Side-chain preferences of a minibinder designed against GrpE

The target was protein GrpE from Omnitrophica bacterium: MRKKKEEKPILGPDEVSEDIALLKEKADKCDEYESKYLKVHAEYENTRRRLEKEKNDHMKFANENIIARLFPIMDNFDMAFVSMEKAEDKSAVMEGIKMVQKEFHKVLGDNGVEKISTEGQKFDPNFHEAVMMVETEEYPDGAIMEEVRSGYTLNGRLLRPAQVKIAKNDKG

The starting minibinder had the sequence: SESLREIARRFASIRRQMEEYMRRRREEDDDDDDDEDEEELDEIIEDLADALDELLEQLDAAS

Predicted structure:
């Protein structure tokens, strides 16, 4: 028994009018969704631009705060240089300079600048740059022996790697 | 000594970099290149750290 092909009945005037109304309703829904999409897209773009501007303004303020907090440190160094030229007892001036150095690192740390750790550490290419390999049996292979140049991060972003001498130990 | 005067001149140069950084930030409009400003801050911090390390090295050698 052959399956008859499904045919639409011939539409009367009322049935044609209902089909046109359904097509118009679908077209109106399509226009409505398109309008909502354009509104949501415009709102997204406006929000994205606002957030980007707020981020940039925050970064500019943070950078200015770091520099502004460093000026008193520079003033203390300037006074230390003058004192070194005039001092009869240079050991007190040297202790003052070491205190200013601690203040410098504190200002950096308070603003998210951290010195990369090297003492007692294993070489990590994400934070360290090996500038020399020294053959030795005193250190494990790849251990950091000496910091040649300090490295820093700013809020987790690498400013510069620490430059280090690493051990080469064929026995371990 | 001569080594300490050279280090003092280096600190003075860094202070001028810091002053110029702050001056430009106050005078510039929003059309500036923010990436260039971050590179300049990074350079100031790095130069200061290097100058301080050199100062401390000279003081240790003198003690």
């Amino acid at each position: 028994m052959r399956k008859k092909k499904e045919e639409k009945p011939i539409l009367g005037p009322d049935e044609v009018s209902e089909d046109i109304a359904l097509l118009k309703e679908k077209a109106d829904k399509c226009d409505e969704y398109e309008s909502k999409y354009l509104k949501v897209h415009a709102e997204y773009e406006n929000t994205r631009r606002r957030l980007e501007k707020e981020k940039n303004d925050h970064m500019k303020f943070a950078n200015e705060n770091i520099i502004a907090r460093l000026f008193p440190i520079m003033d203390n160094f300037d006074m230390a240089f003058v004192s070194m030229e005039k001092a009869e007892d240079k050991s007190a001036v040297m202790e003052g300079i070491k205190m200013v150095q601690k203040e410098f690192h504190k200002v950096l740390g308070d603003n998210g600048v951290e010195k990369i750790s090297t003492e007692g550490q294993k070489f990590d290419p994400n934070f360290h740059e090996a500038v020399m390999m020294v053959e030795t049996e005193e250190y494990p292979d790849g251990a950091i022996m000496e910091e040649v140049r300090s490295g820093y991060t700013l809020n987790g972003r690498l400013l510069r790697p620490a430059q280090v001498k690493i051990a080469k130990n064929d026995k371990g | 000594s001569e080594s300490l005067r050279e280090i003092a001149r280096r600190f003075a140069s860094i202070r001028r970099q810091m002053e110029e950084y702050m001056r430009r930030r106050r005078e510039e409009d929003d059309d500036d290149d923010d990436d260039e400003d971050e590179e300049e801050l990074d350079e100031i911090i790095e130069d200061l750290a290097d100058a301080l390390d050199e100062l401390l090295e000279q003081l240790d050698a003198a003690s």

All structures and outcomes described here were predicted by computation, and none was tested in an experiment.

The first candidate, F11W/L59F, enlarged binder Phe11, which lay against target Met74, Phe77 and Phe81, and binder Leu59, which touched target Met84, Met94 and Ile97. Predicted binding was far weaker than for the starting design, which remained the template. No reliable complex emerged, so crowding by the larger rings was only a possible explanation.

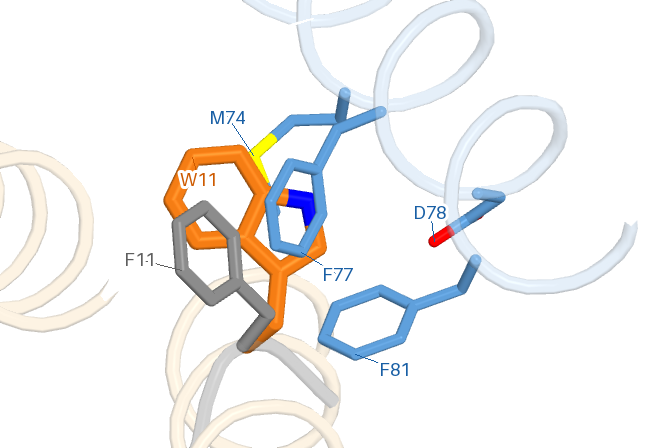
F11W is shown with the old side chain in gray, the new one in orange, and target Met74, Phe77, Asp78 and Phe81 in blue. Only one of the repeated predictions is pictured each time, with dashes for its possible hydrogen bonds; the discussion ignores those that don't recur across predictions.

Y21F/E46L altered binder Tyr21, which rested on target Ile67, and binder Glu46, which leaned on target Arg160. The pair was predicted to improve binding and became the template. Phe21 kept Ile67 and added target Asn63, while Leu46 spanned target Tyr152, Leu159 and Arg160. Leucine plausibly covered this partly nonpolar patch better than glutamate, although neither mutation was tried alone.

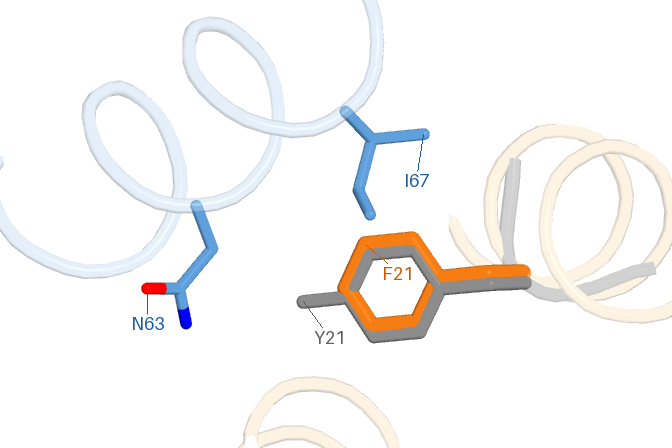
Y21F appears beside target Asn63 and Ile67.

In E38Q/D42E/A49D, the binder residues replaced were Glu38, at the fringe of the interface, Asp42, paired with target Arg157, and Ala49, against target Phe104 and Tyr152. Predicted binding was essentially unchanged, and the template was kept. Gln38 hydrogen-bonded to target Asn63, Glu42 preserved the salt bridge, and Asp49 bonded to target His105, Tyr152 and Arg160. Lost packing elsewhere and the cost of stripping water from a carboxylate may have offset these gains.

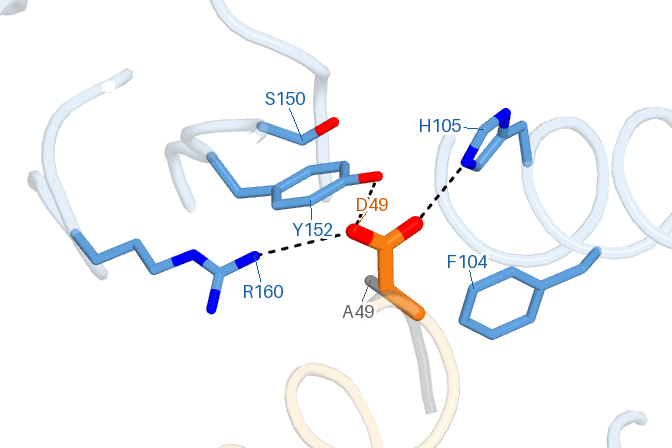
A49D is drawn with target Phe104, His105, Tyr152 and Arg160.

F11W/I45V/L55V revisited binder Phe11 and shortened two binder residues: Ile45, on target Leu108 and Val113, and Leu55, on target Phe77, Phe81 and Ile97. These mutations were predicted to impair binding. Both Trp11 and Val55 lost Phe81, and Val45 lost Val113, suggesting a less complete fit to the hydrophobic surface.

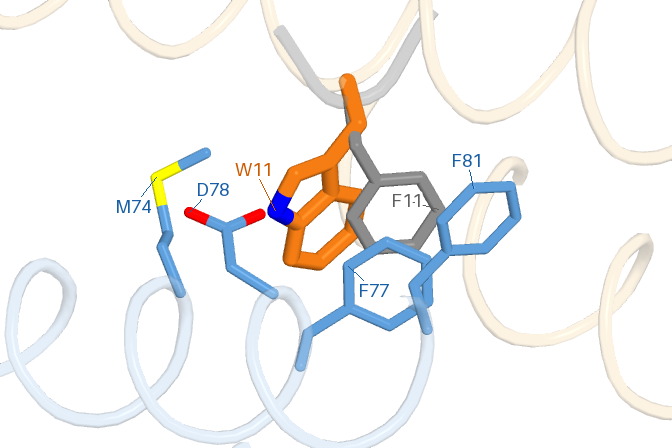
F11W is seen against target Met74, Phe77, Asp78 and Phe81.

E38Q/L52S/L56I changed the binder's peripheral Glu38, its Leu52, which touched target Phe77, Gln101 and Phe104, and its Leu56, which touched target Ile97 and Gln101. Predicted binding was stronger, and all three mutations entered the template. Gln38 hydrogen-bonded to target Asn63, binder Ser52 and Asp53 both bonded to Gln101, and Ile56 also reached target Lys98. Giving these target amides polar partners may have helped, but no single mutation could be credited.

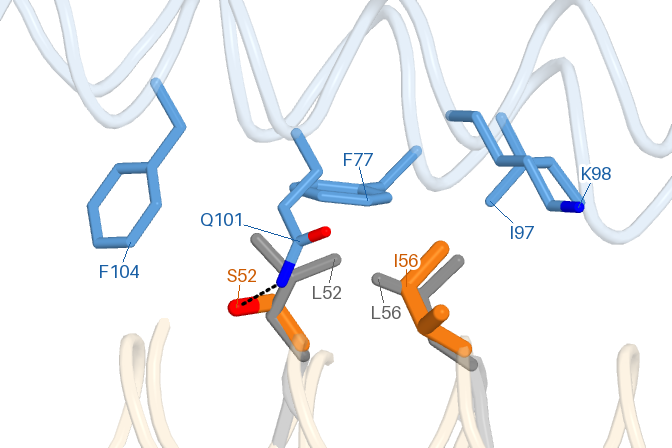
L52S/L56I is shown among target Phe77, Ile97, Lys98, Gln101 and Phe104.

A8V/F21M/A49I replaced binder Ala8, on target Phe81, binder Phe21, on target Asn63 and Ile67, and binder Ala49, on target Phe104 and Tyr152. Predicted binding stayed about level, so the template stood. Ile49 gained target Leu108, but Met21 lost Asn63 and binder Ser52 lost its hydrogen bond, changes that perhaps cancelled out.

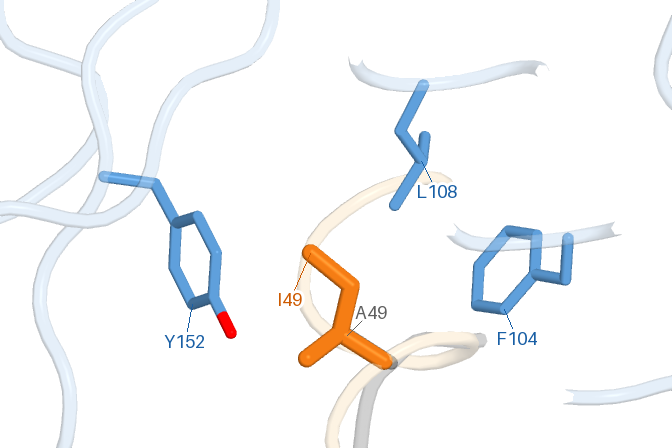
A49I appears with target Phe104, Leu108 and Tyr152.

M18G/S52A/D53N removed the side chain of binder Met18, which contacted target Ile67, Leu70, Phe71 and Met74, and altered both hydrogen-bond partners of target Gln101. The result was weaker predicted binding. Gly18 scarcely reached the target, Ala52 traded its bond for contact with target Phe77 and Phe104, and Asn53 bonded to target Gln101 and Ser150. Glycine probably left a hydrophobic gap and may also have loosened the first helix.

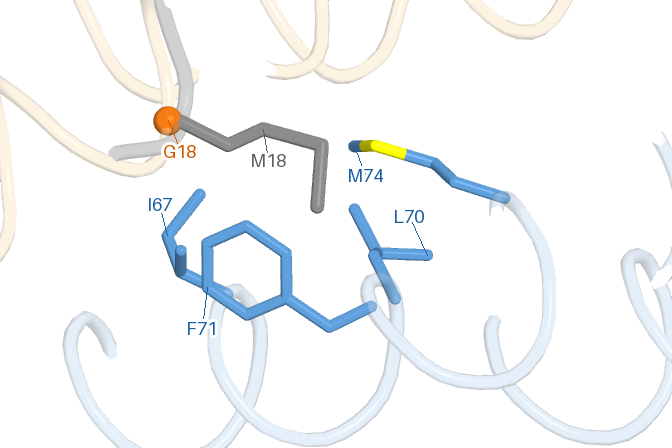
M18G is drawn with target Ile67, Leu70, Phe71 and Met74.

F11Y/L46I/D53E modified binder Phe11, on the target patch around Phe77, binder Leu46, on target Tyr152, Leu159 and Arg160, and binder Asp53, bonded to target Gln101. This candidate was predicted to bind more weakly. Tyr11 kept its neighbors, but Ile46 lost Tyr152, Glu53 left Gln101, and binder Arg15 lost its salt bridge to target Asp78. These losses, or a hydroxyl in nonpolar surroundings, could have been responsible.

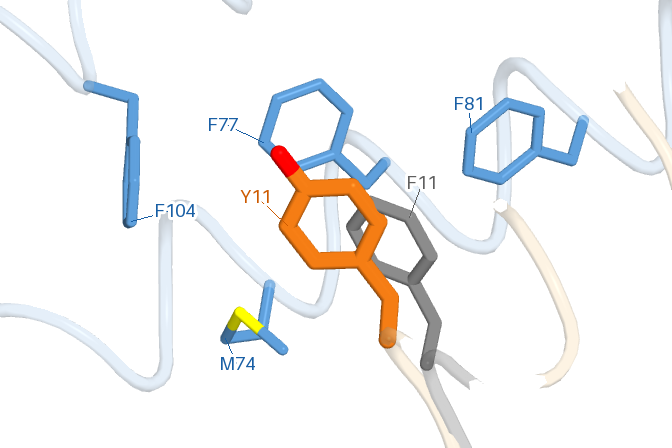
F11Y is shown beside target Met74, Phe77, Phe81 and Phe104.

A49L/L55I/I56D involved binder Ala49, next to target Phe104 and Tyr152, and binder Leu55 and Ile56, whose contacts both included target Ile97. Predicted binding hardly moved, and the mutations were not retained. Leu49 added target Leu108 and Asp56 hydrogen-bonded to target Gln101, possibly compensating for the loss of Ile97 at both positions 55 and 56.

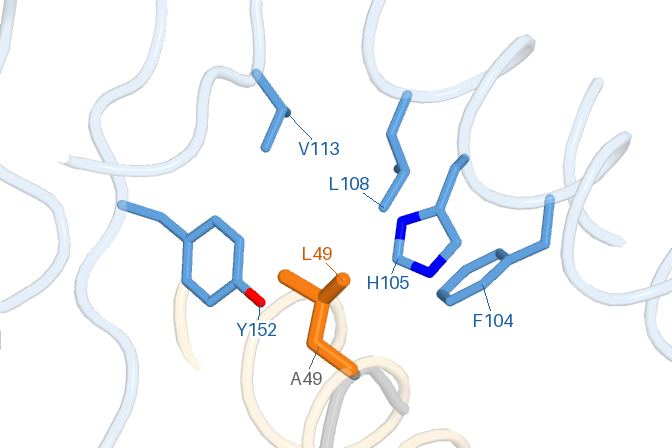
A49L is seen among target Phe104, His105, Leu108, Val113 and Tyr152.

I7A/D34H changed binder Ile7, which touched target Phe81, and binder Asp34, which only brushed target Asn56. With predicted binding much the same, the template was kept. Ala7 still met Phe81, now joined by binder Leu4, and His34 had no lasting partner. Neither original side chain therefore seemed essential.

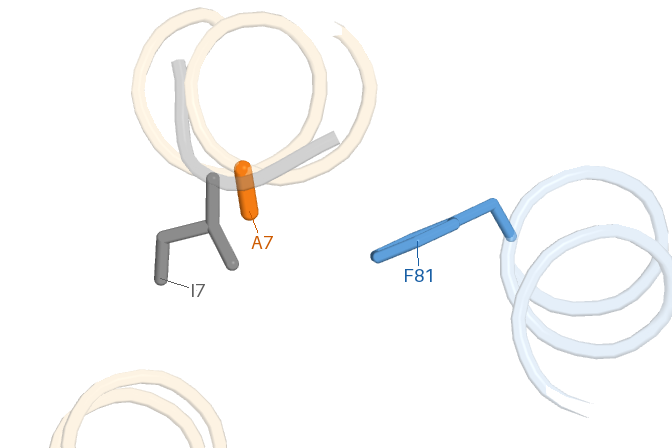
I7A appears next to target Phe81.

A49G/D50K trimmed binder Ala49, against target Phe104 and Tyr152, and reversed the charge of binder Asp50, which formed salt bridges with target Arg149 and Arg160. Binding was predicted to weaken. Gly49 only grazed Phe104, and Lys50 made no steady contact. The arginines presumably favored an acidic partner, though the missing methyl group may also have mattered.

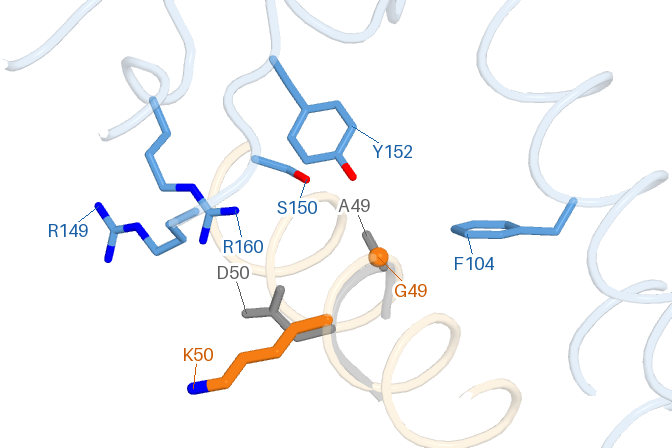
A49G/D50K is drawn with target Phe104, Arg149, Tyr152 and Arg160.

L4V/A8R substituted binder Leu4, marginally in contact with target Phe81 and Met84, and binder Ala8, on Phe81. There was no appreciable change in predicted binding, and the template stood. Val4 met both target residues and Arg8 kept Phe81, while binder Ile7 lost it, suggesting an accommodating edge of the interface.

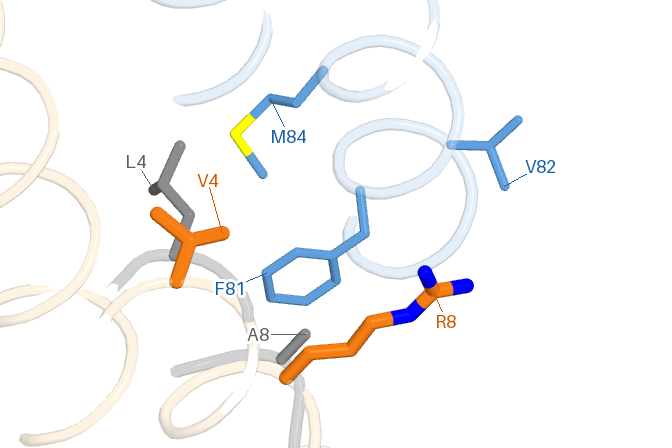
L4V/A8R is shown near target Phe81, Val82 and Met84.

Q38V/D42A/D50N replaced three polar binder residues: Gln38, bonded to target Asn63, Asp42, paired with target Arg157, and Asp50, paired with target Arg149 and Arg160. The combination was predicted to impair binding. The hydrogen bond and all three salt bridges disappeared, although Ala42 still touched target Leu159. Poorer charge complementarity with the arginine cluster was a likely cause.

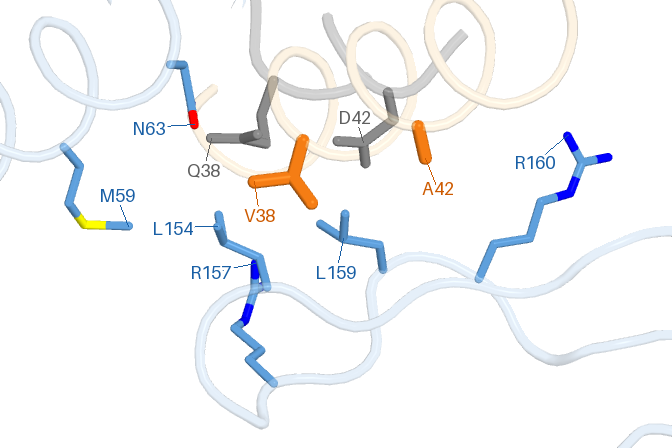
Q38V/D42A appears with target Asn63, Arg157, Leu159 and Arg160.

A8R/R25M/D53N altered binder Ala8, Arg25 and Asp53, which contacted target Phe81, Glu64 and Gln101, respectively. Predicted binding was comparable to that of the template, which was retained. Arg8 formed a salt bridge with target Glu85, Met25 lay against target Lys60 and Glu64, and Asn53 kept the bond to Gln101. The new ion pair may have been too exposed to add much, or been offset by the loss of the hydrogen bond from binder Gln38.

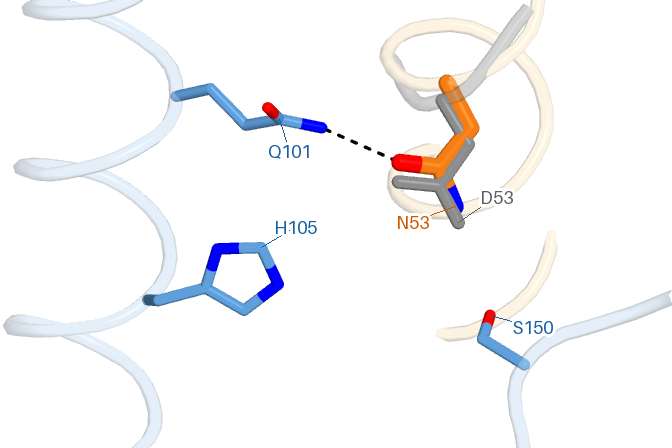
D53N is seen beside target Gln101, His105 and Ser150.

F11D/Q38K/L55F changed binder Phe11 and Leu55, which shared target Phe77 and Phe81, and binder Gln38, which met target Asn63 and Arg157. Predicted binding was much weaker. Asp11 lost both aromatic contacts and sat near target Asp78, while Lys38 approached Arg157. Lost hydrophobic packing and two like-charge pairs probably outweighed anything Phe55 gained by reaching target Ala80.

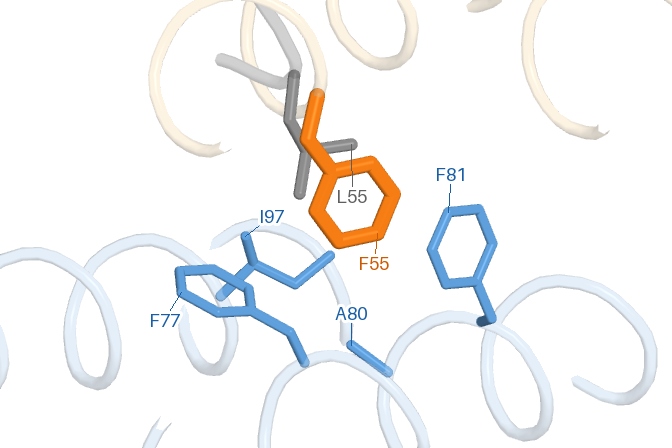
L55F is drawn among target Phe77, Ala80, Phe81 and Ile97.

M22F/L48P/D53K replaced binder Met22, on target Glu64, Ile67 and Phe71, binder Leu48, on target Leu70, Met74 and Phe104, and binder Asp53, bonded to target Gln101. The mutations were predicted to impair binding severely. The binder could not be placed with confidence, leaving no contacts to interpret. Proline, which cannot donate a backbone hydrogen bond, may have disrupted the second helix.

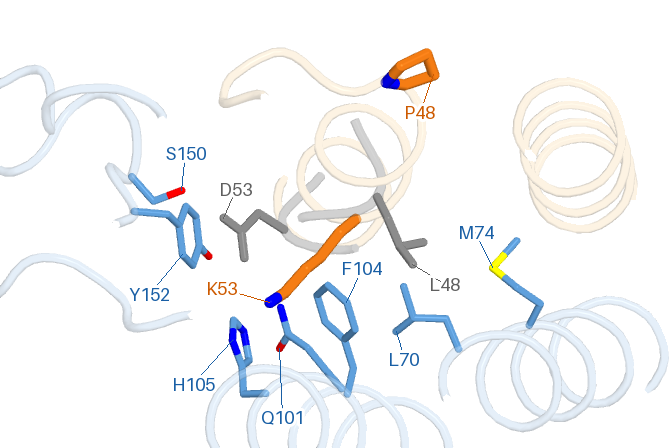
L48P/D53K is overlaid on the template's pose, with target Leu70, Met74, Gln101 and Phe104.

M22F/L55Y/L59R again changed binder Met22, together with binder Leu55, on target Phe77, Phe81 and Ile97, and binder Leu59, on target Met84, Met94 and Ile97. Weaker binding was predicted. Phe22 added target Ala68 and Tyr55 hydrogen-bonded to the Phe81 backbone, but Arg59 kept only Met94 and came close to target Lys98. A positive charge in this hydrophobic site, beside a lysine, seemed the likeliest liability.

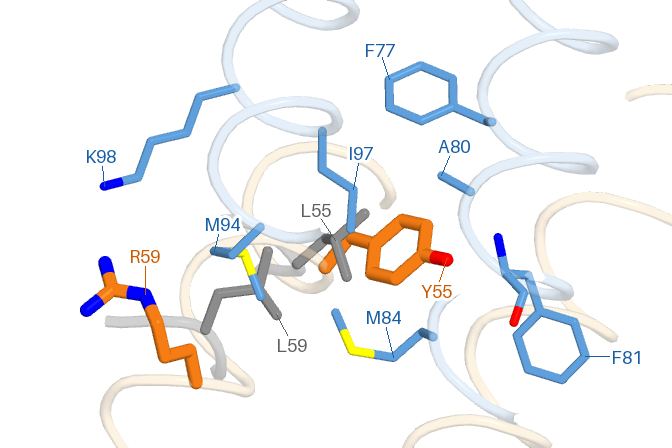
L55Y/L59R is shown with target Phe77, Phe81, Met84, Met94, Ile97 and Lys98.

M18Y/L41S exchanged binder Met18, on target Ile67, Leu70, Phe71 and Met74, and binder Leu41, on target Asn63, Ile66 and Ile67. Predicted binding weakened greatly, and the binder shifted on the target. Tyr18 lost Leu70 and Met74, while Ser41 hydrogen-bonded to Asn63 but left both isoleucines. A rigid ring probably fitted less well than flexible methionine, and serine could hardly replace leucine's nonpolar bulk.

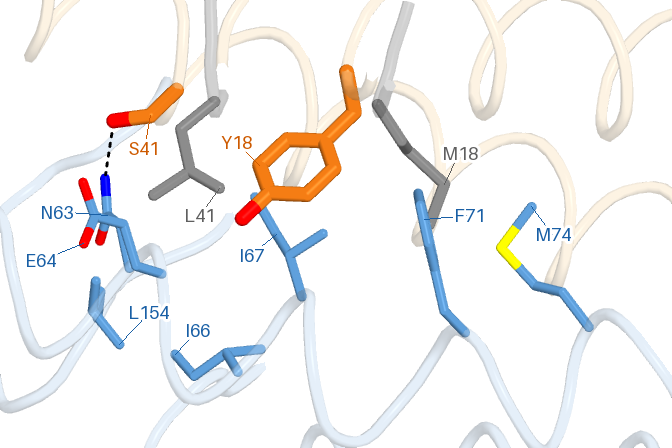
M18Y/L41S appears among target Asn63, Ile66, Ile67, Phe71 and Met74.

The best design overall carried Y21F/E38Q/E46L/L52S/L56I and had stronger predicted binding than the start, with a confidently modelled interface: SESLREIARRFASIRRQMEEFMRRRREEDDDDDDDEDQEELDEIILDLADASDELIEQLDAAS

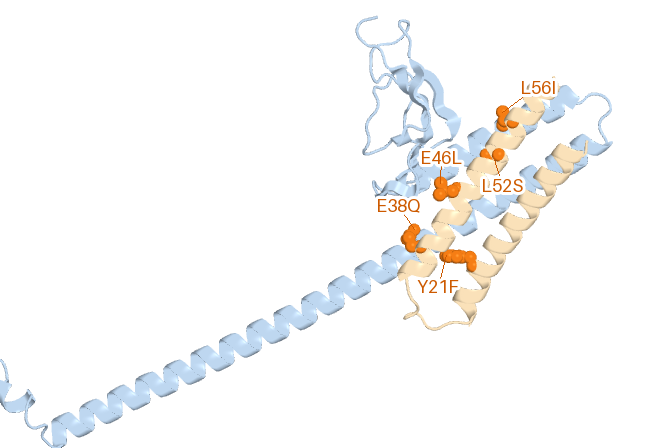
The final complex is shown with the target in pale blue, the binder in pale orange, and side chains that differ from the start as orange spheres.

Taken together, the predictions favored two helices covering the target's hydrophobic stripe. On the first, binder Phe11 lay across target Met74, Phe77 and Phe81, while binder Met18, Phe21 and Met22 gathered around target Ile67. On the second, aliphatic side chains at binder positions 41, 45, 48, 55, 56 and 59 extended the cover from target Ile66 to Ile97, Phe104 and Val113, and leucine at 46 reached target Tyr152 and Leu159. Around this core, the predictions favored acids at binder positions 42 and 50 facing target Arg157, Arg149 and Arg160, and hydrogen-bonding side chains at 38, 52 and 53 for target Asn63 and Gln101. Binder Arg15, never varied, paired with target Asp75 and Asp78.

Binder positions 4, 7, 8, 25 and 34 tolerated the substitutions tried, and position 49 accepted larger residues without a net gain. Because mutations always came in groups, individual preferences remained inferences. With that caution, the predictions favored avoiding glycine or proline within the contacting helices, replacement of binder Phe11 or Met18, shrinkage of binder Leu41, removal of the acids facing the target's arginines, and any charge placed beside a like charge on the target.